User: The target is bacterial integration host factor subunit alpha: METLLEIIKSTLESGDDVLVSGFGKFCVKHKWARKGRNPATGESAILPARRVVTFKCSGQLRAKVNGSKS

The starting antibody Fv, numbered sequentially along each chain, is: VH: EVQLVESGGGVVQPGGSLRLSCAASGFTFSLNAMHWVRQAPGKGLEWVSVISKGGTSTYYADSVKGRFSISRDDSKNSLYLQMNSLRTEDTALYYCAKAHLLFDVITGHSSEAMGVWGQGTTVTVSS VL: QSVLTQPPSASGTPGQRVTISCSGSSSNLGSYAANWYQQLPGTAPKLLIYSNNERFSGVPDRFSGSKSGTSASLAISGLQSEDEADYYCAAKENDTGWVFGGGTKLTVL

Computed backbone of the complex, before any changes:
Amino acid sequence: METLLEIIKSTLESGDDVLVSGFGKFCVKHKWARKGRNPATGESAILPARRVVTFKCSGQLRAKVNGSKS
Amino acid sequence: EVQLVESGGGVVQPGGSLRLSCAASGFTFSLNAMHWVRQAPGKGLEWVSVISKGGTSTYYADSVKGRFSISRDDSKNSLYLQMNSLRTEDTALYYCAKAHLLFDVITGHSSEAMGVWGQGTTVTVSS
Amino acid sequence: QSVLTQPPSASGTPGQRVTISCSGSSSNLGSYAANWYQQLPGTAPKLLIYSNNERFSGVPDRFSGSKSGTSASLAISGLQSEDEADYYCAAKENDTGWVFGGGTKLTVL
């Protein structure tokens, strides 16, 4: 279990995808730097670029969640 | 954001040499295989070469074997293509591309594609 | 000659469904996943489909892919004028090489 989780983590660290067949896909998405406010001071700040992990449901999972007949 | 910027293209006579560079940012360069792909004017895509992460394995299309050498410098986030003994048929727009992998935890299989591409650098070989 | 064979052209009208075929052999599509790339005029190629049928990030749901045996297919539903481009299939060949199809120029009428 821990070895599988490390493979998943290292795959996503590379910017690559992890598929769970019949369930969904984990991907890495890039967020650009953008303007924001420093919450402590209220002053303008640049929010730095970052990467986030996203998940997209498979069609099978989407159908189950929306109540398809068994 | 993943960015790839090629440079080093130019005009050279047959038999000459050029060294292409590709500057990478927005991903962990050292963990990714990298490709060169070329496109002659008005023609389709032709794969040229790949280098593995860590630089331990290199592979080439038959059309360039023995003349081209792919390399990487992970400390500079840079990919290179040394092109020697250039021929007129090497005239093309040369792209670098980052490998993109999919690992399926259910089957244990992986698959590969060329995920993000640069805009290319032009090489012209003419006498 | 291209190792992967594509029709040189295809066409459709806005809103229609168009398919682009790709024919290979056991050493490429028979053993390795199909990938599809879109090249808009004057731009670099972009990955559309990888692992036979998975859409790359940012690719609309109207693009889909499939593979059966040594053949692959790209389908575009709800065809739009901005889909006018060249489309390339690709796959690994043996453990070390990659091959592209000759490309298909899609015209939206």
């Amino acid at each position: 279990m821990e070895t599988l989780l490390e493979i998943i983590k290292s795959t996503l660290e590379s910017g690559d995808d992890v598929l769970v067949s019949g369930f969904g896909k984990f991907c890495v998405k890039h967020k650009w730097a953008r303007k924001g406010r420093n919450p402590a001071t209220g002053e303008s700040a640049i929010l730095p670029a970052r990467r986030v992990v996203t998940f997209k449901c498979s069609g099978q999972l989407r159908a189950k969640v929306n109540g398809s007949k068994s | 954001e993943v960015q790839l910027v090629e440079s080093g293209g130019g005009v050279v006579q047959p038999g000459g040499s050029l060294r292409l560079s590709c500057a990478a940012s927005g991903f962990t360069f050292s963990l990714n295989a990298m490709h060169w792909v070329r496109q002659a004017p008005g023609k389709g895509l032709e794969w040229v070469s790949v280098i593995s992460k860590g630089g331990t394995s290199t592979y080439y299309a038959d059309s360039v074997k023995g003349r081209f050498s792919i390399s990487r410098d992970d400390s500079k986030n840079s990919l290179y293509l040394q092109m020697n003994s250039l021929r007129t048929e090497d005239t093309a727009l040369y792209y670098c591309a980052k490998a993109h992998l999919l690992f399926d935890v259910i089957t244990g299989h992986s698959s590969e594609a060329m995920g993000v591409w640069g805009q290319g650098t032009t090489v012209t070989v003419s006498s | 000659q291209s190792v992967l064979t594509q029709p040189p052209s295809a066409s459709g009208t806005p809103g229609q469904r168009v398919t682009i075929s790709c024919s290979g052999s056991s050493s490429n599509l028979g053993s390795y996943a199909a990938n599809w790339y879109q090249q808009l005029p004057g731009t670099a190629p972009k990955l559309l489909i990888y692992s036979n049928n998975e859409r790359f990030s940012g690719v609309p749901d109207r693009f889909s892919g499939s593979k059966s045996g040594t053949s692959a297919s790209l389908a575009i539903s709800g065809l739009q004028s901005e889909d006018e481009a060249d489309y390339y299939c690709a796959a690994k060949e043996n453990d070390t090489g990659w091959v592209f199809g000759g490309g298909t120029k899609l015209t939206v009428l």

Reply: All structures and binding outcomes here are computed predictions, not lab measurements.

User: Does changing heavy Phe27 to Gln and heavy Leu102 to His favour or disfavour binding?

Reply: It strongly disfavours predicted binding, so the start remains the running best. Heavy Phe27 has no stable target contact, while heavy Leu102 rests against target Asp17 and Leu19. The candidate cannot be placed reliably on the target, so contacts cannot show which change is responsible.

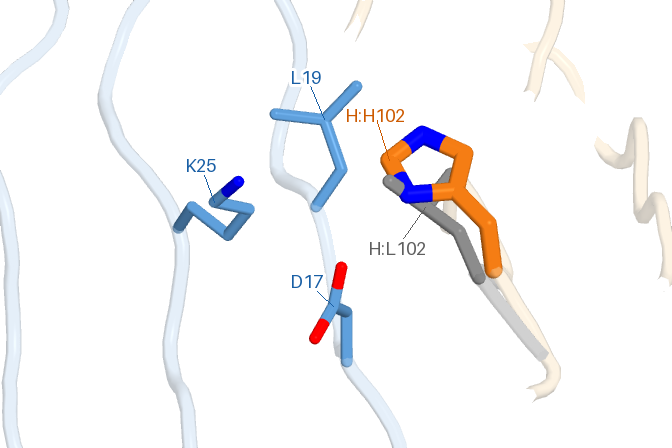
Heavy Leu102 to His, with the old side chain gray, the new one orange, and target Asp17, Leu19 and Lys25 blue. Here and below, any dashes link polar atoms that lie close in one sampled model; the discussion ignores those that don't recur across predictions.

User: What follows from heavy His100 to Asn with light Glu54 to Gln?

Reply: Decline, as predicted binding goes, and neither is kept. Heavy His100 lies against target Asp16 and Asp17, hydrogen-bonding to the latter, whereas Asn only grazes target Gly15 and Asp16. Light Gln54 still meets target Leu19 but, being neutral, loses the salt bridge to target Lys25. Either loss could matter.

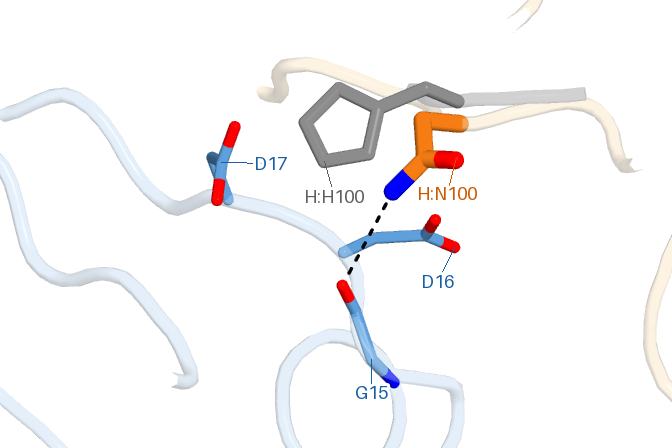
Heavy His100 to Asn, beside target Gly15, Asp16 and Asp17.

User: Rank heavy Leu101 to Trp plus light Glu54 to Arg against the running best.

Reply: The running best is predicted to bind far more strongly, and stays. The candidate has no dependable modelled placement. Trp might disturb heavy Leu101's backbone bonds to target Asp16 and Asp17, and light Arg54 might repel target Lys25, which Glu attracts.

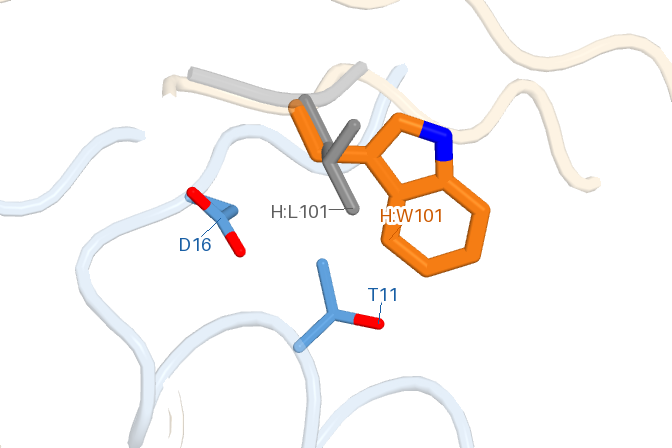
Heavy Leu101 to Trp, near target Thr11 and Asp16.

User: Do heavy Leu101 to Val and heavy Asp104 to Val weaken or strengthen the grip?

Reply: Neither; the predicted grip is essentially unchanged, and they are not adopted. Heavy Val101 keeps the backbone bonds, which need no particular side chain. Heavy Val104 still touches target Leu19 but loses the hydrogen bond to target Ser21, and heavy Ile106 leaves target Val20 and Ser21, apparently at little net cost.

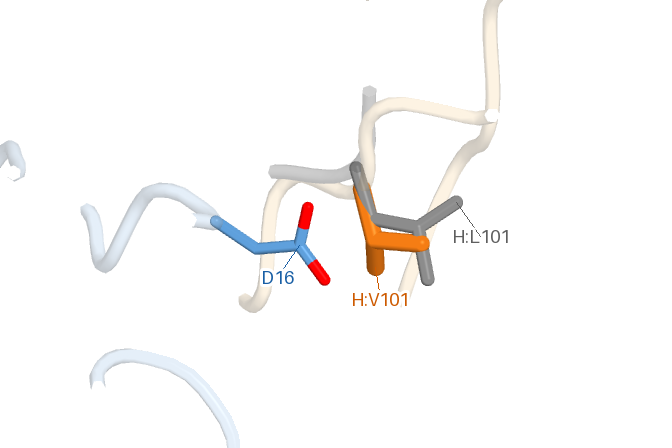
Heavy Leu101 to Val, beside target Asp16.

User: Do heavy Leu31 to Tyr and light Tyr50 to Lys weaken the interaction?

Reply: Yes, the modelled interaction weakens, so both are dropped. Heavy residue 31 trades target Glu13 and Ser14 for Ser10. Light Tyr50 hydrogen-bonds to both target Asp17 and Lys25; Lys forms a salt bridge with the first but may repel the second. Nearby, heavy Thr28 gains a hydrogen bond to target Glu13, and heavy Lys98 replaces heavy Asn32 in bonding to target Ser14's backbone.

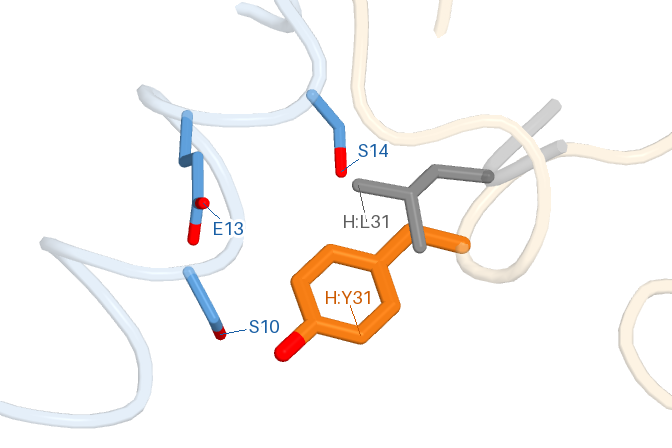
Heavy Leu31 to Tyr, with target Ser10, Glu13 and Ser14.

User: Will heavy Leu31 to Ala and heavy Phe103 to Gly let the binder engage more strongly?

Reply: No, far less strongly in the prediction, and both are discarded. No reliable complex emerges. Heavy Phe103 normally covers target Leu4 and Ile7 while pairing its backbone with target Asp17 and Leu19. Gly removes that hydrophobic cover and may loosen the loop, though shortening heavy Leu31 could also contribute.

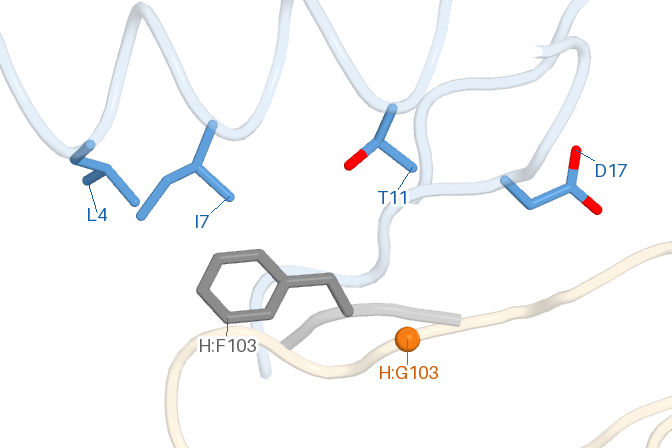
Heavy Phe103 to Gly, with target Leu4, Ile7, Thr11 and Asp17.

User: Comment on whether heavy Thr28 to Pro with heavy Leu101 to Arg favours binding.

Reply: It favours predicted binding, and this candidate becomes the running best. Heavy Thr28 only brushes target Glu13 and Arg51, whereas Pro settles against target Ser14 and Arg51. Heavy Arg101 retains the backbone bonds and adds a salt bridge to the acidic target Asp16. Either change could supply the gain.

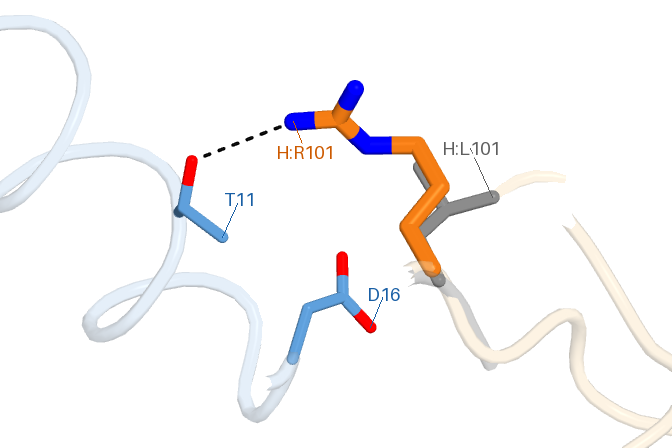
Heavy Leu101 to Arg, near target Thr11 and Asp16.

User: Sum up the effect of heavy Leu102 to Ala with heavy Asp104 to Gly.

Reply: A predicted decline, so neither carries forward. Heavy Ala102 reaches target Leu19 but no longer Asp17. Heavy Gly104 only skims target Leu19, and target Ser21 loses its contacts with heavy residues 104 and 106. The smaller residues probably cover this strand less well.

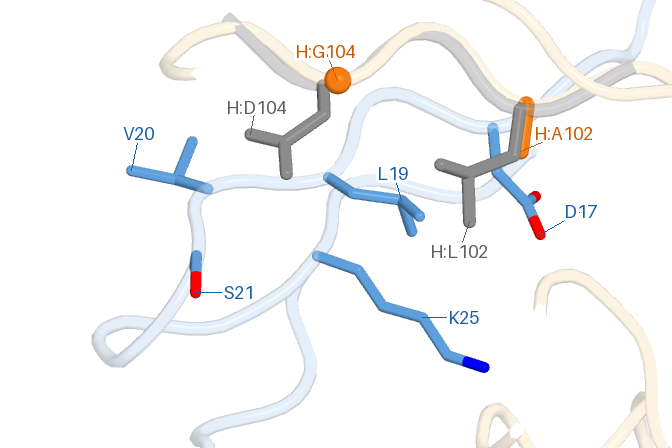
Heavy Leu102 to Ala and Asp104 to Gly, with target Asp17, Leu19, Val20, Ser21 and Lys25.

User: Which binds more strongly, the running best or a candidate with heavy Pro28 to Asp and heavy Lys98 to Arg?

Reply: The running best, by prediction, so it stands. Heavy Asp28 gives up Pro's contacts with target Ser14 and Arg51. Heavy Arg98, though still positive, loses Lys's salt bridge to target Asp16, suggesting that geometry matters as well as charge.

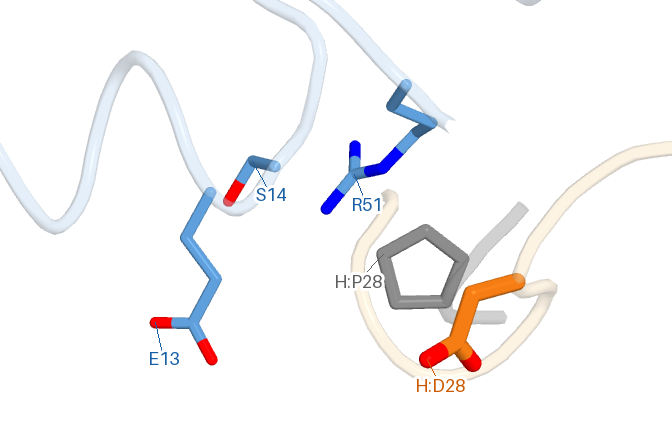
Heavy Pro28 to Asp, with target Glu13, Ser14 and Arg51.

User: Is the grip weaker or stronger with heavy Arg101 to His and heavy Leu102 to Ile?

Reply: Neither; the computed grip is about the same, and the running best stays. Heavy Ile102 meets target Asp17 and Leu19 as Leu does. Heavy His101 keeps the backbone bonds but loses the salt bridge to target Asp16. That bridge may be dispensable, or offset by a new hydrogen bond from heavy Asp104 to target Ser21's backbone.

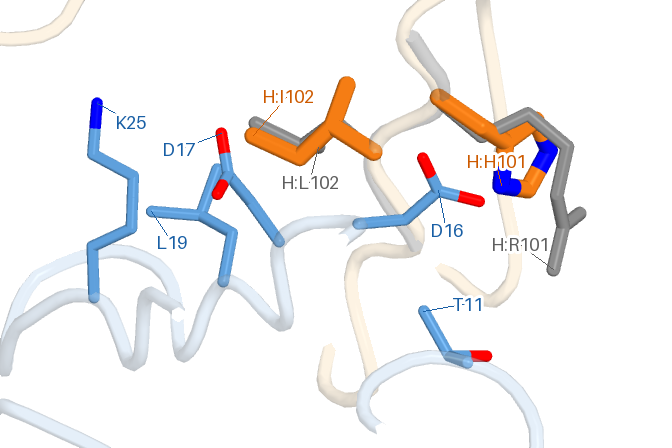
Heavy Arg101 to His and Leu102 to Ile, with target Thr11, Asp16, Asp17, Leu19 and Lys25.

User: Does heavy Pro28 to Glu with light Arg55 to Tyr weaken the interaction?

Reply: Yes, it is predicted to, and neither is kept. Light Tyr55 preserves the backbone bond to target Lys25 and removes a positive charge near target Lys56, which looks harmless. Heavy Glu28, like Asp, loses Pro's contacts, making it the likelier cause, though it is not tested alone.

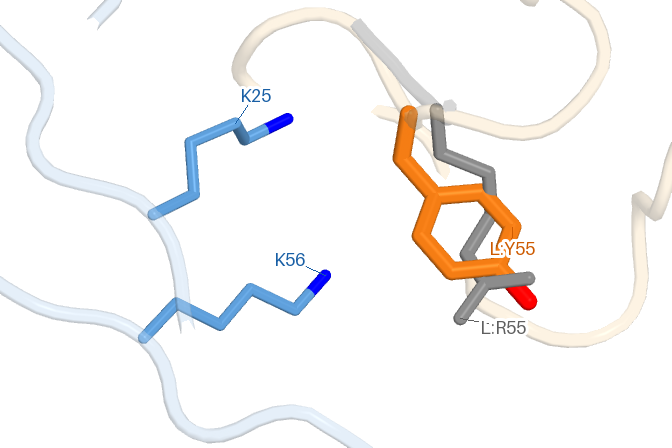
Light Arg55 to Tyr, near target Lys25 and Lys56.

User: Will heavy Ser110 to Phe and light Asn53 to Asp make the binder engage more strongly?

Reply: Yes, more strongly in the prediction, and both join the running best. Heavy Ser110 has no lasting target contact, but Phe lies against target Ile7 and Thr11. Heavy Phe103 now also reaches target Ile8, while heavy Asp104 eases off target Leu19. Wider hydrophobic cover of the helix plausibly helps. Light residue 53 makes no stable contact either way, though its effect is not isolated.

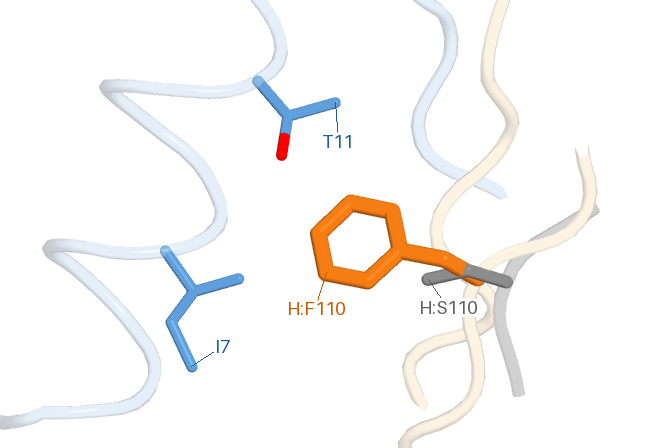
Heavy Ser110 to Phe, beside target Ile7 and Thr11.

User: Do heavy Leu31 to Pro and heavy Asn32 to Trp favour or disfavour binding?

Reply: They greatly disfavour modelled binding and are dropped. Heavy Pro31 loses touch with target Glu13 and Ser14. Heavy Trp32 leans on target Gly15 instead of hydrogen-bonding to target Ser14's backbone. Heavy Lys98 also loses its salt bridge to target Asp16, suggesting that added bulk or a constrained backbone shifts the fit.

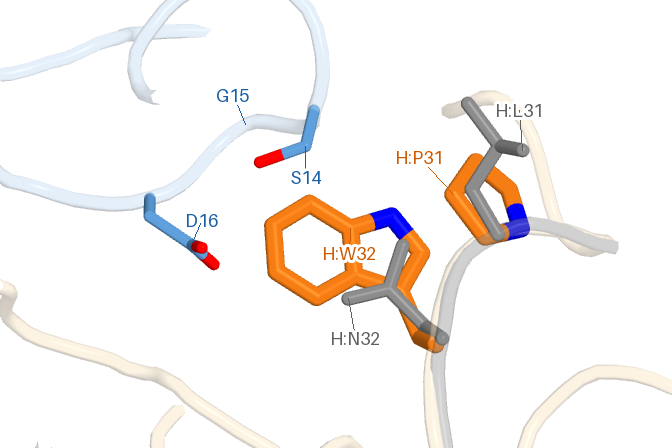
Heavy Asn32 to Trp and Leu31 to Pro, with the old binder overlaid on the new pose, near target Ser14, Gly15 and Asp16.

User: Briefly, what consequence do heavy Ala99 to Asn and heavy Ser111 to His have for binding?

Reply: Essentially none is predicted, so the running best is unchanged. Before and after, heavy residue 99 only grazes target Asp16 and heavy residue 111 has no consistent target partner.

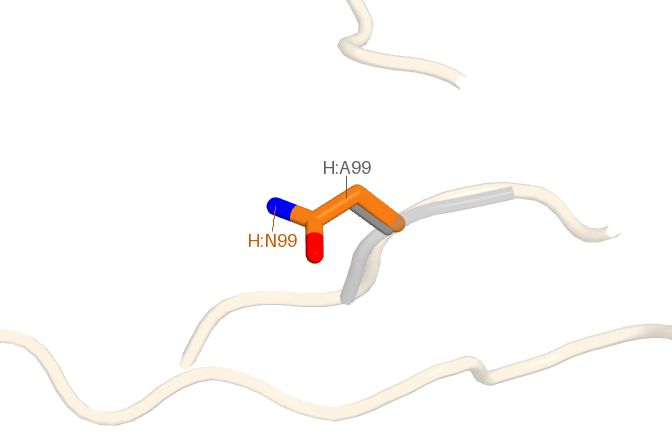
Heavy Ala99 to Asn, with no target residue near enough to draw.

User: How does heavy Asp104 to Pro with light Glu54 to Tyr rank against the running best?

Reply: The running best is expected to bind more strongly, and stays. Heavy residue 104 is marginal to the interface in both. Light Tyr54 keeps contact with target Leu19 but forfeits the salt bridge to target Lys25, a plausible cost, although Pro could also strain the heavy loop.

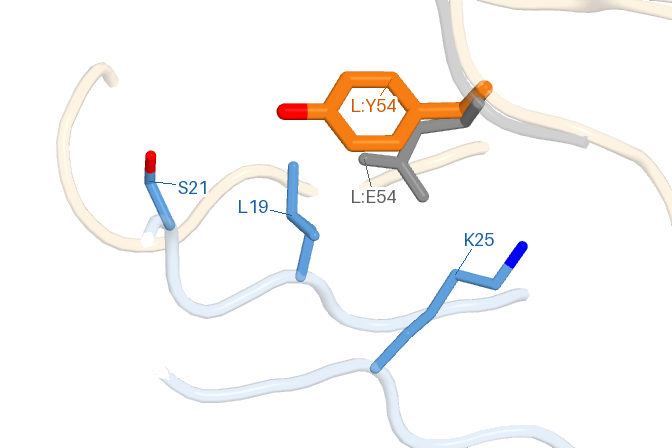
Light Glu54 to Tyr, with target Leu19, Ser21 and Lys25.

User: Which design is best overall, and what does this target want?

Reply: The best carries heavy Thr28 to Pro, Leu101 to Arg and Ser110 to Phe, plus light Asn53 to Asp. Its predicted binding is far better than the start's, with moderate confidence in the interface: VH: EVQLVESGGGVVQPGGSLRLSCAASGFPFSLNAMHWVRQAPGKGLEWVSVISKGGTSTYYADSVKGRFSISRDDSKNSLYLQMNSLRTEDTALYYCAKAHRLFDVITGHFSEAMGVWGQGTTVTVSS VL: QSVLTQPPSASGTPGQRVTISCSGSSSNLGSYAANWYQQLPGTAPKLLIYSNDERFSGVPDRFSGSKSGTSASLAISGLQSEDEADYYCAAKENDTGWVFGGGTKLTVL

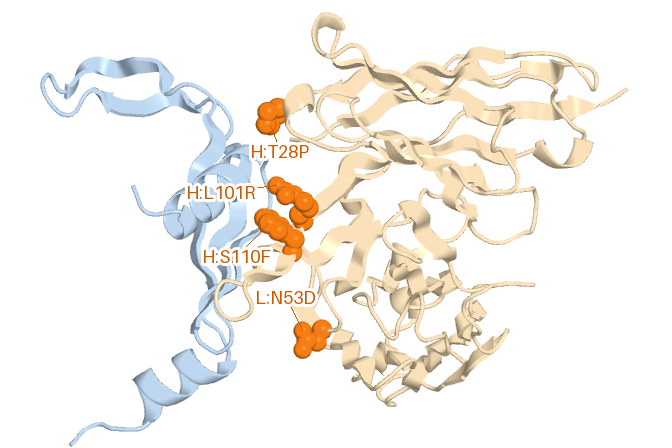
The final complex, with the target pale blue, the binder pale orange and side chains that differ from the start as orange spheres.

The predictions favour a heavy CDR3 whose backbone at 101, 103 and 105 pairs with target Asp17 and Leu19, while hydrophobic heavy Phe103, Val105 and Phe110 cover the target helix at Leu4, Ile7, Ile8 and Thr11. Heavy 102 suits Leu or Ile, and heavy 101 tolerates several side chains.

Around that core, they favour complementary partners: heavy Lys98 for target Asp16, heavy His100 and light Tyr50 for target Asp17, and acidic light Glu54 for target Lys25. Heavy Pro28, Leu31 and Asn32 fit around target Ser14.

Because changes come in pairs, individual blame is inferred, but the predictions discourage acids at heavy 28, stripping the side chains at heavy 102 or 103, Pro with Trp at heavy 31 and 32, and placing positive side chains or removing the acid beside target Lys25.